The surface this nanobody covers has three parts: one face of a helix, where charged side chains surround a small nonpolar patch; a neighbouring strand; and a loop near the end of the chain. It belongs to Prp, the ribosomal processing cysteine protease of Levilactobacillus bambusae.

Target sequence: MNLILTLIRMNRRDTVIHVKMDRTETQARISIYGHAMQAPYGNDIVCAGISTLFTGVANYLSHATADLHPNESIVTAVDLDAGDERLLSMFRETVAEIAMAYPNNVELWTWSDGDGRQE

Starting nanobody, 118 residues: QVQLQESGGGLVQAGGSLRLSCAASGYTLSRSDTGWYRQAPGKEREFVAAIFSTDYTPYADSVKGRFTISRDNAKNTVYLQMNSLKPEDTAVYYCAADIFSRSGGPYWGQGTQVTVSS

Folding the sequences together gives this model.
Amino acid sequence: MNLILTLIRMNRRDTVIHVKMDRTETQARISIYGHAMQAPYGNDIVCAGISTLFTGVANYLSHATADLHPNESIVTAVDLDAGDERLLSMFRETVAEIAMAYPNNVELWTWSDGDGRQE
Amino acid sequence: QVQLQESGGGLVQAGGSLRLSCAASGYTLSRSDTGWYRQAPGKEREFVAAIFSTDYTPYADSVKGRFTISRDNAKNTVYLQMNSLKPEDTAVYYCAADIFSRSGGPYWGQGTQVTVSS
């Protein structure tokens, strides 16, 4: 996939970029929506960083489809291989670090069907 | 059920050290991201340190170089080694497992008090 870097556009009513990652063993979905209000639109360094990370994983995941809307960007990947797993780990860890550094601007949420519960 | 139990808090003089422990039952800590948070009276809970399932360990700026987080997978326990303690570190310290999850977590312990006297 050959996406050109696209800044994620957001609704001014939402002050936080929401990054959701859903995982199964073989599939992943990343959804980004919301709004960072720390700087004028187009100059928001946090939004630019998240957009760059999203564009990177969308372009380099082996079997991915991107769905880009004005208010939400989605990438869905199937048939994940070991390289895809490393890319997804890099994305998650980098976004998590940004969310911890800028908790009023970025929120990361994950879901997986194989969490650490014992039962 | 998932349970997290913090221990190791107490009263210590400034410049001293404490090691906090967070033991988990009903949950395998190595499969998720675990963190330490703290809350001083009248303040919001704040991030202190985390250890990701990949062993990446981010820290809050206020504790970098003084605190070290680690995990013992055989004991299913996460530790926070706190050195060069300051009165500003006085807080209830909470352990949290699966800190970014919406598929069950986050799971929180009940907290352990750390008090640093000048």

Residues are numbered sequentially along each chain, not by an antibody scheme, and CDR1, CDR2 and CDR3 are the nanobody's binding loops. Every structure and binding effect here is inferred by computation, not observed in an experiment.

The starting design is our first lead. The first variant puts leucine in place of Phe52, a CDR2 residue resting against Glu93 and Ala96 on the target's helix. With this replacement, the binder's predicted hold on the target tightens, and the variant becomes the current lead. Leu52 touches only Glu93, but the binder's Ala50 now meets the target's Met100 and its Tyr56 settles against Glu93, while its Ser103 leaves the target's Trp111. The smaller side chain may let its neighbours sit closer to the helix.

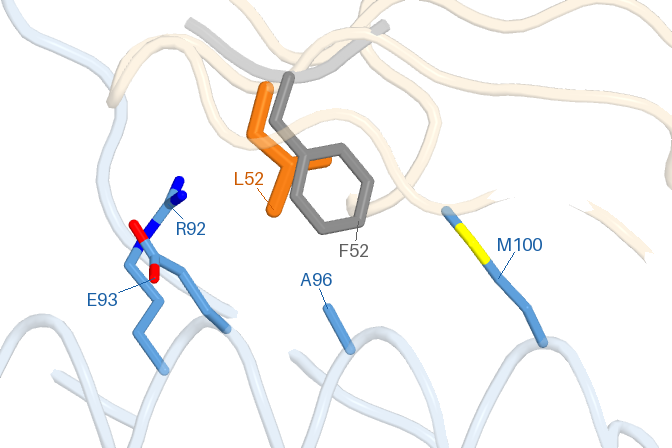
Leucine (new, orange) in place of Phe52 (old, gray), with the target's Arg92, Glu93, Ala96 and Met100 in blue. In every panel, a dashed line is a polar contact in that particular model; the discussion ignores those that don't recur across predictions.

Next comes aspartate in place of Ser101, a CDR3 residue that only grazes the target's Trp109. Should the binder carry it, its affinity is predicted to fall sharply. No reliable bound arrangement emerges. One possibility is that the new negative charge sits poorly near the target's Asp115.

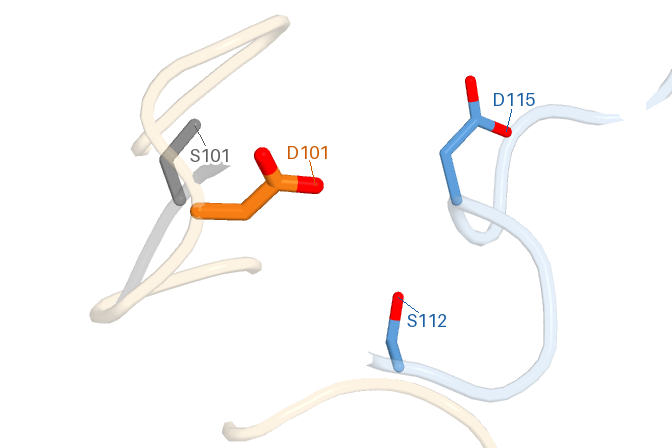
Aspartate in place of Ser101, overlaid on the lead's pose beside the target's Ser112 and Asp115.

One variant combines valine in place of Asp33 in CDR1 with glycine in place of Asp98 in CDR3. Asp33 forms a salt bridge with the target's Arg92, while Asp98 has no lasting contact. In the model, this variant seems to bind far less strongly than the current lead, and its placement is uncertain. Losing the charge pair is a plausible cause, though the two replacements are not tested separately.

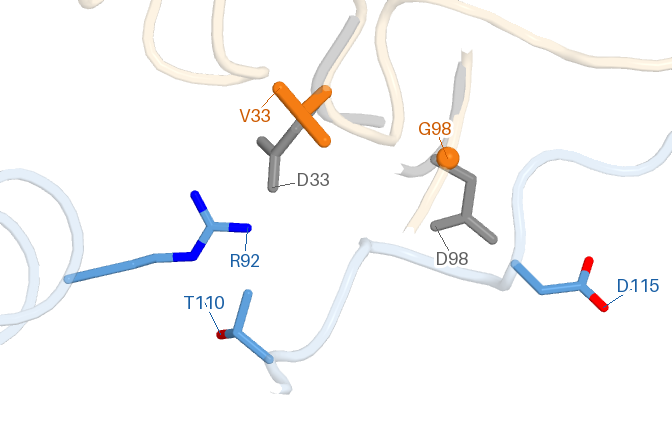
Valine in place of Asp33 and glycine in place of Asp98, overlaid on the lead's pose with the target's Arg92, Thr110 and Asp115.

Aspartate in place of Tyr107 changes a CDR3 residue that hydrogen-bonds to the target's Arg117. With it, the modelled binder appears to bind less tightly. Asp107 finds no steady partner, and the backbone bond between the binder's Gly26 and the target's Gln118 goes too. Aspartate has a suitable charge for arginine but is probably too short to reach it.

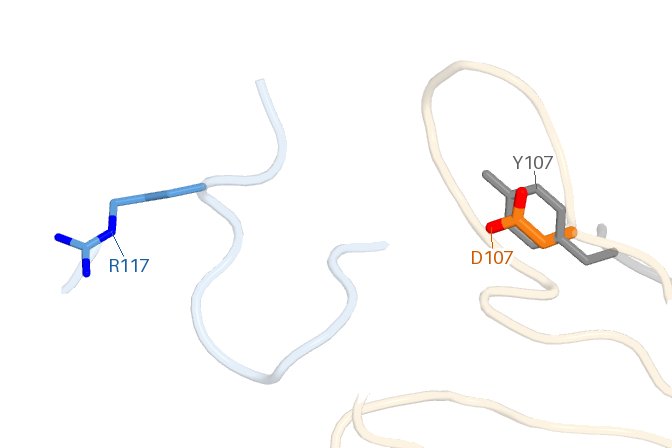
Aspartate in place of Tyr107, with the target's Arg117.

Back in CDR2, aspartate goes in place of Tyr56, which lies against the target's Glu93 and hydrogen-bonds to Glu97. What this produces is much weaker predicted binding, with no dependable position on the target. The replacement removes a broad ring and a hydrogen-bond donor, and its charge is likely repelled by both glutamates.

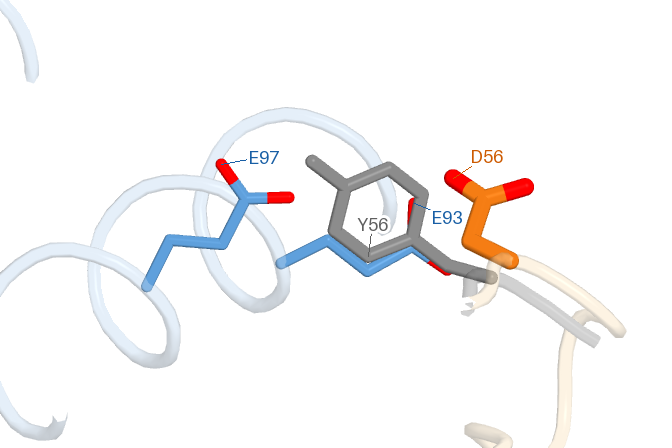
Aspartate in place of Tyr56, with the target's Glu93 and Glu97.

Another variant pairs valine in place of Thr54 with serine in place of Tyr56. Like the tyrosine, Thr54 leans on the target's Glu93, and it also hydrogen-bonds to it. With both replacements, the computed hold loosens greatly, and no clear complex forms. Valine lacks threonine's hydroxyl and serine lacks tyrosine's reach, so either or both could be responsible.

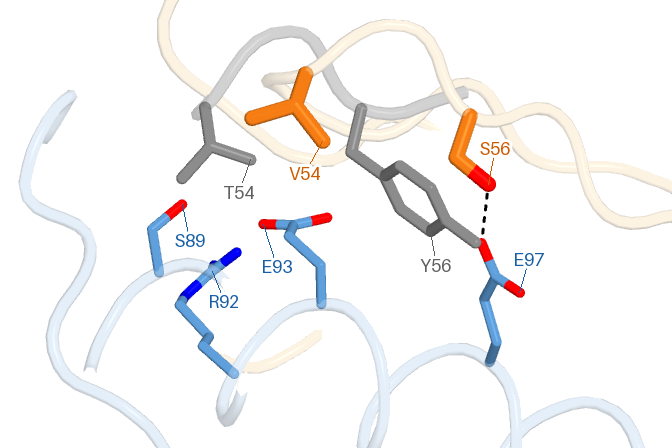
Valine in place of Thr54 and serine in place of Tyr56, with the target's Ser89, Arg92, Glu93 and Glu97.

Glycine in place of Ser101 returns to the residue that brushes the target's Trp109. Should the binder carry glycine here, its expected affinity will drop steeply. The model cannot place it with confidence, and serine's faint contact does not explain why. Since both glycine and aspartate fare badly, serine may help hold CDR3 in shape.

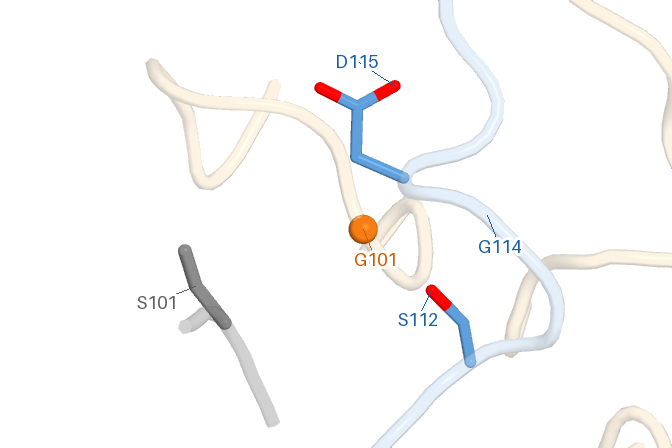
Glycine in place of Ser101, overlaid on the lead's pose near the target's Ser112, Gly114 and Asp115.

Asparagine in place of Pro58 alters a CDR2 residue that sits against the target's Glu97. By prediction, this variant seems to bind far less strongly than the current lead. There is no trustworthy complex to inspect, but a polar amide may be a poor match so near the target's nonpolar Met100.

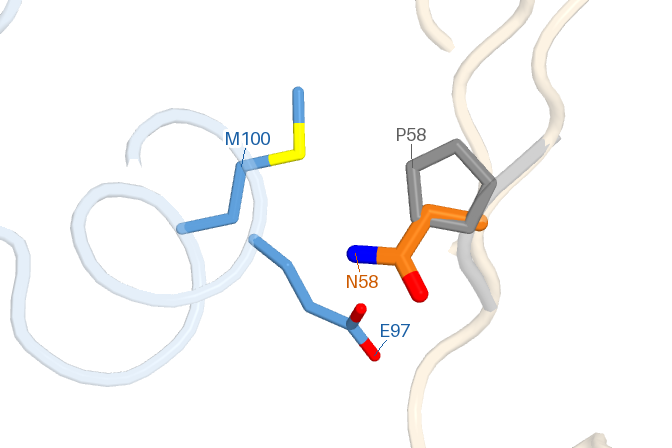
Asparagine in place of Pro58, overlaid on the lead's pose with the target's Glu97 and Met100.

Now serine in place of Gly26 in CDR1 comes with glycine in place of Asp98. Gly26 bonds backbone to backbone with the target's Gln118, and Asp98 still has no regular partner. With this pair, the modelled binder appears to bind more tightly, and both replacements join Leu52 in the current lead.

Ser26 only skims the target's Gly116, Arg117 and Gln118, and Gly98 makes no steady contact. The gains lie elsewhere: the binder's Thr28 now rests on Gly116, and its Arg102 on the target's Trp111. The loops may have settled differently, though neither replacement can be credited alone. Gly98's presence here also points to the loss of Asp33 as the likelier problem in the earlier pair.

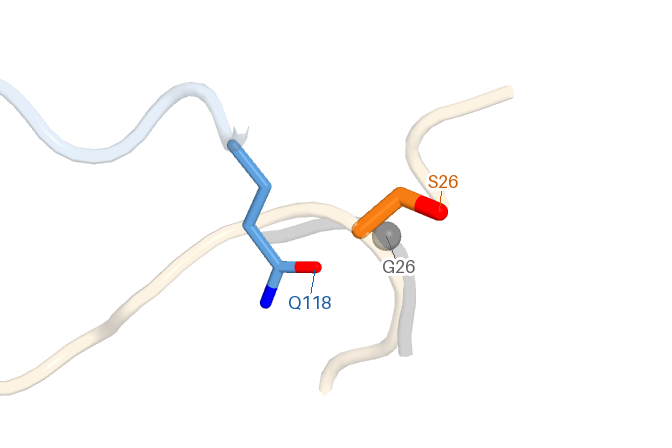
Serine in place of Gly26, with the target's Gln118.

Aspartate in place of Tyr56 is tried on this new lead, where the tyrosine still engages the target's Glu93 and Glu97. What it produces is, again, far weaker predicted binding and no settled complex. Changes in the other loops presumably do nothing to ease repulsion at the helix.

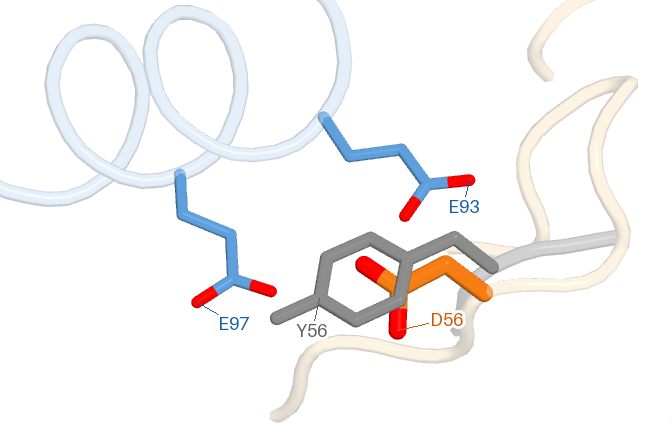
Aspartate in place of Tyr56 in the updated lead, with the target's Glu93 and Glu97.

Tryptophan in place of Tyr56 presents a larger aromatic ring to the same two glutamates. With it, the predicted hold loosens markedly. Trp56 touches both but makes no hydrogen bond to Glu97. Elsewhere, the binder's Phe100 gains a backbone hydrogen bond to the target's Thr110, and its Thr28 stops resting on the target's Gly116. Aromatic bulk seems insufficient here, and the position of tyrosine's hydroxyl probably matters.

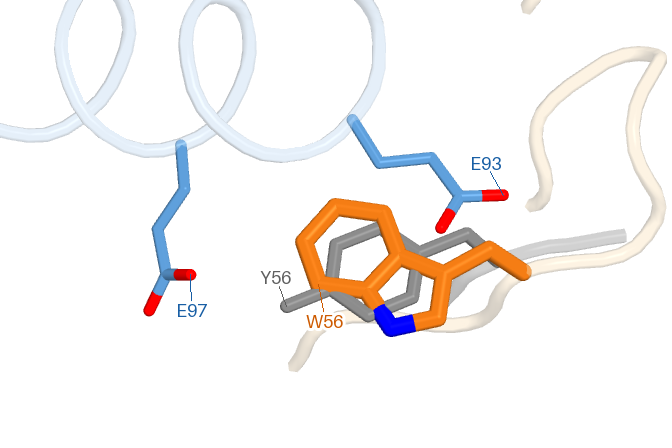
Tryptophan in place of Tyr56, with the target's Glu93 and Glu97.

In CDR1, arginine goes in place of Tyr27, which lies across the target's Gly116 and Arg117. Should the binder carry it, its computed affinity will fall. Arg27 hardly reaches Gly116, and neighbouring Thr28 loses its packing there. A flat ring likely covers this loop better than a flexible chain with the same charge as Arg117.

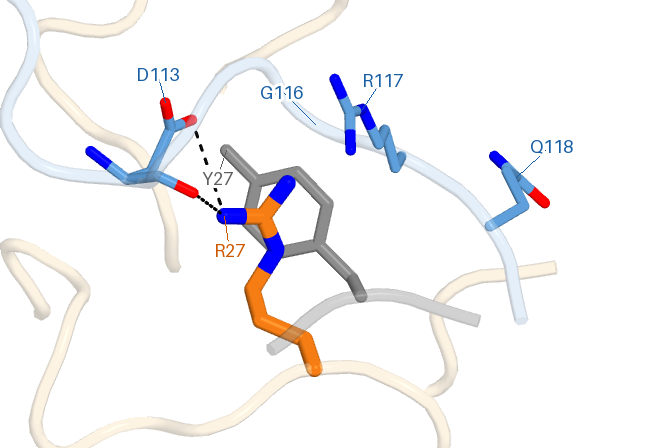
Arginine in place of Tyr27, with the target's Asp113, Gly116, Arg117 and Gln118.

Valine in place of Pro58 follows, with the proline now touching the target's Met100. In the model, this variant seems to bind more strongly than the current lead, and it takes over that role. Val58 contacts both Glu97 and Met100, and the binder's Leu52 reaches the target's Ala96. Taken with the asparagine result, this suggests the site suits a compact nonpolar side chain and does not need proline's rigid ring.

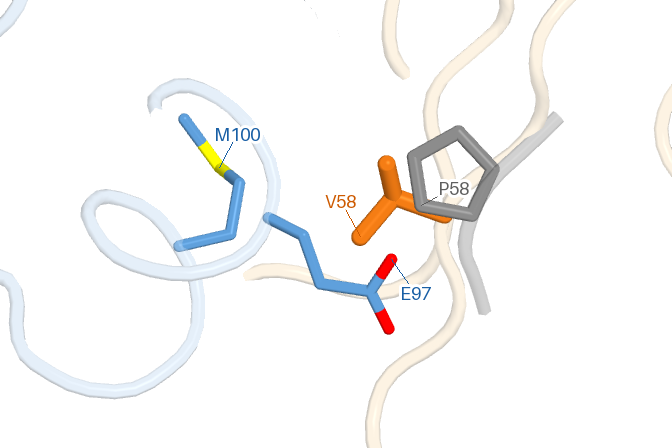
Valine in place of Pro58, with the target's Glu97 and Met100.

Proline in place of Thr54 changes the residue that hydrogen-bonds to the target's Glu93. With it, the binder appears, by computation, to bind less tightly. Pro54 has no lasting contact. The binder's Leu52 leaves Glu93 and Ala96, and its Arg31 loses a bond to the target's Gly114, although its Ala50 gains contact with the target's Met100. Proline cannot donate a hydrogen bond and may also bend CDR2.

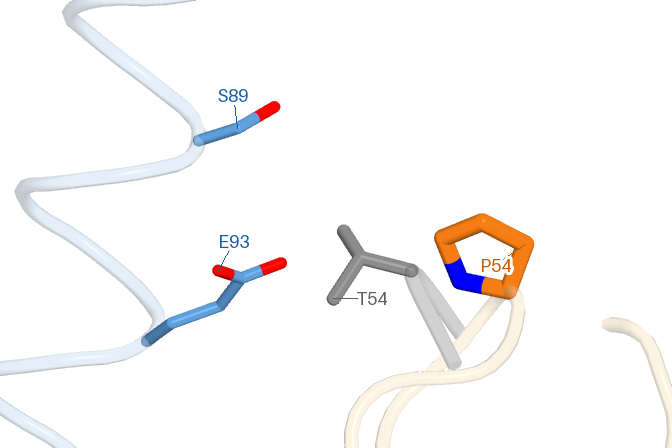
Proline in place of Thr54, with the target's Ser89 and Glu93.

Next door, threonine goes in place of Ser53, which lightly brushes the target's Arg92. What this produces is essentially unaltered predicted binding, so the lead keeps serine. Thr53 makes the same glancing contact, and its extra methyl group apparently finds little to touch.

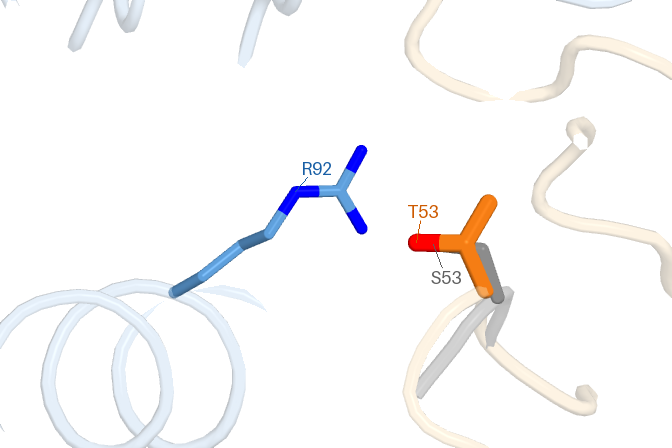
Threonine in place of Ser53, with the target's Arg92.

Then comes phenylalanine in place of Ser26, which in the current lead bonds backbone to backbone with the target's Gln118. With phenylalanine, the predicted hold is about unchanged, and serine stays. The bond persists, probably because a backbone contact asks little of the side chain.

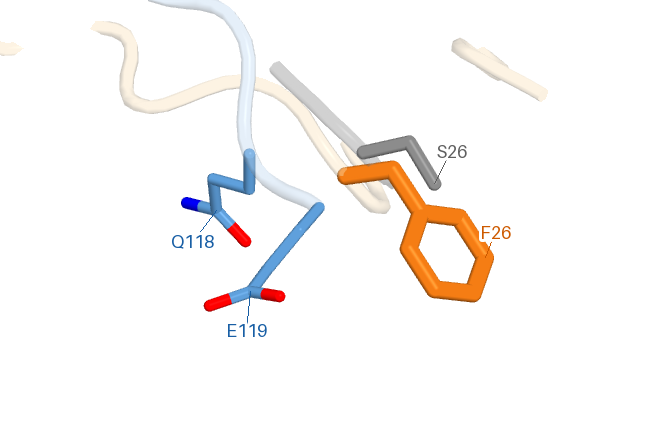
Phenylalanine in place of Ser26, with the target's Gln118 and Glu119.

Glutamine in place of Ser53, beside the target's Arg92, is combined with tyrosine in place of Phe100 in CDR3. Phe100 nestles against the target's Ala96, Met100 and Leu108 while its backbone pairs with Thr110. Should the binder carry both, its affinity is expected to fall. Gln53 now lies against Arg92, and Tyr100 adds a backbone bond to Thr110 but loses Met100. A hydroxyl may be unwelcome in this nonpolar patch, though glutamine could share the blame.

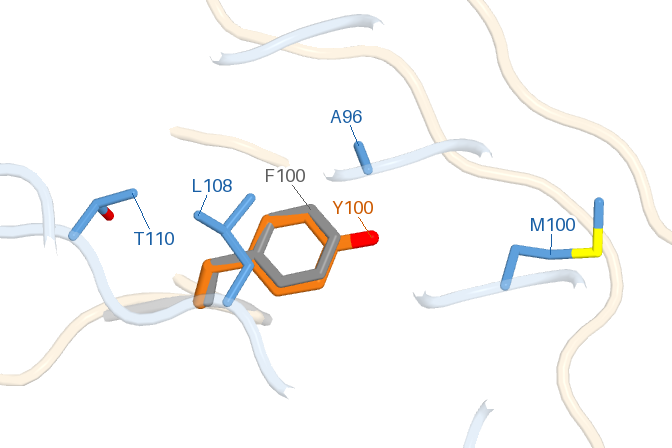
Tyrosine in place of Phe100, with the target's Ala96, Met100, Leu108 and Thr110.

Tryptophan in place of Phe100 changes the ring on that same patch, with no accompanying replacement. This variant seems, in the model, to bind less strongly than the current lead. Trp100 keeps phenylalanine's contacts and adds a backbone bond to the target's Thr110, while the binder's Ser53 gains a hydrogen bond to the target's Arg92. These contacts do not explain the decline, though the larger ring may fit with some strain.

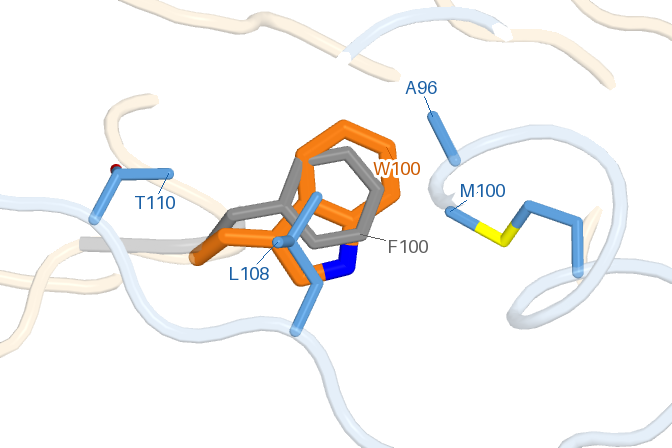
Tryptophan in place of Phe100, with the target's Ala96, Met100, Leu108 and Thr110.

Isoleucine in place of Thr54 revisits the hydrogen-bond partner of the target's Glu93. With it, the modelled binder appears to bind far less tightly. Ile54 presses against the target's Ser89 and Glu93 without that bond. The binder's Ala50 gains contact with the target's Met100, and its Leu52 loses Ala96. Every replacement tried at position 54 removes the hydroxyl, and added nonpolar contact does not seem to make up for it.

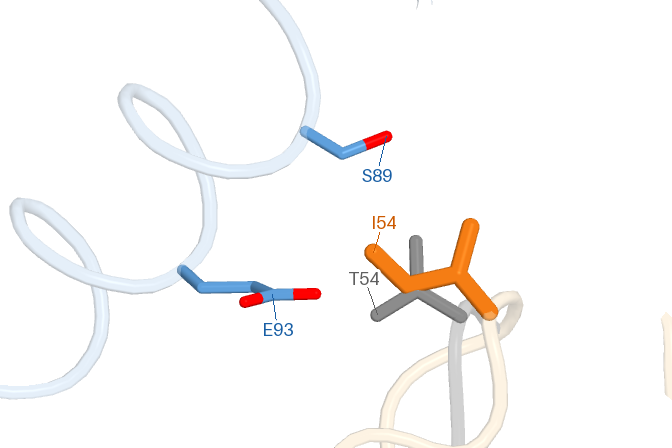
Isoleucine in place of Thr54, with the target's Ser89 and Glu93.

The best design overall carries serine in place of Gly26, leucine in place of Phe52, valine in place of Pro58 and glycine in place of Asp98. It is predicted to bind far better than the starting nanobody, and its interface is modelled with confidence.

Final sequence: QVQLQESGGGLVQAGGSLRLSCAASSYTLSRSDTGWYRQAPGKEREFVAAILSTDYTVYADSVKGRFTISRDNAKNTVYLQMNSLKPEDTAVYYCAAGIFSRSGGPYWGQGTQVTVSS

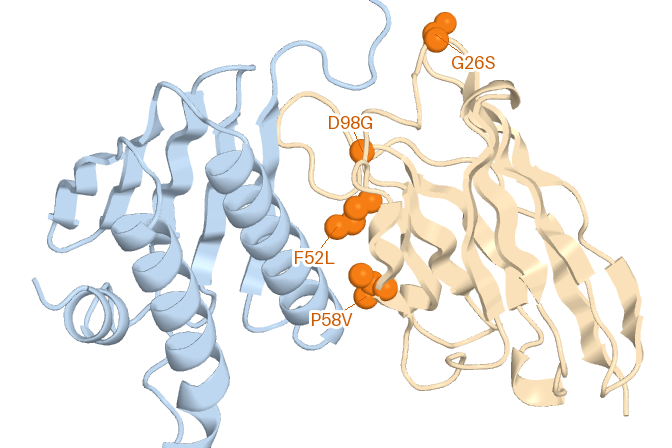
The whole final complex, with the target in pale blue, the binder in pale orange and the side chains that differ from the start as orange spheres.

Along the target's helix, the predictions favor a specific partner for each charged residue: the binder's Asp33 for Arg92, Thr54 for Glu93 and Tyr56 for Glu97. Around these, they favor modest nonpolar side chains, leucine at binder position 52 and valine at 58. The binder's Phe100 suits the patch of Ala96, Met100 and Leu108, with its Phe47 also covering Met100.

On the strand, the binder's Phe100 and Arg102 pair with the backbone of Thr110. Arg102 also lies against the target's Trp109 and Trp111 and forms a salt bridge with Asp22. On the target's loop, the predictions favor keeping the binder's Tyr27, flanked by backbone bonds from positions 26 and 28. Ser101 and Tyr107 are worth keeping too, and Ser26 and Gly98 are supported only as a pair.

Binder positions 26 and 53 tolerate some change. Elsewhere, the predictions argue against aspartate at 56, 101 or 107, glycine at 101, arginine at 27, asparagine at 58, larger rings at 56 or 100, and any loss of the hydroxyl groups that reach the two glutamates.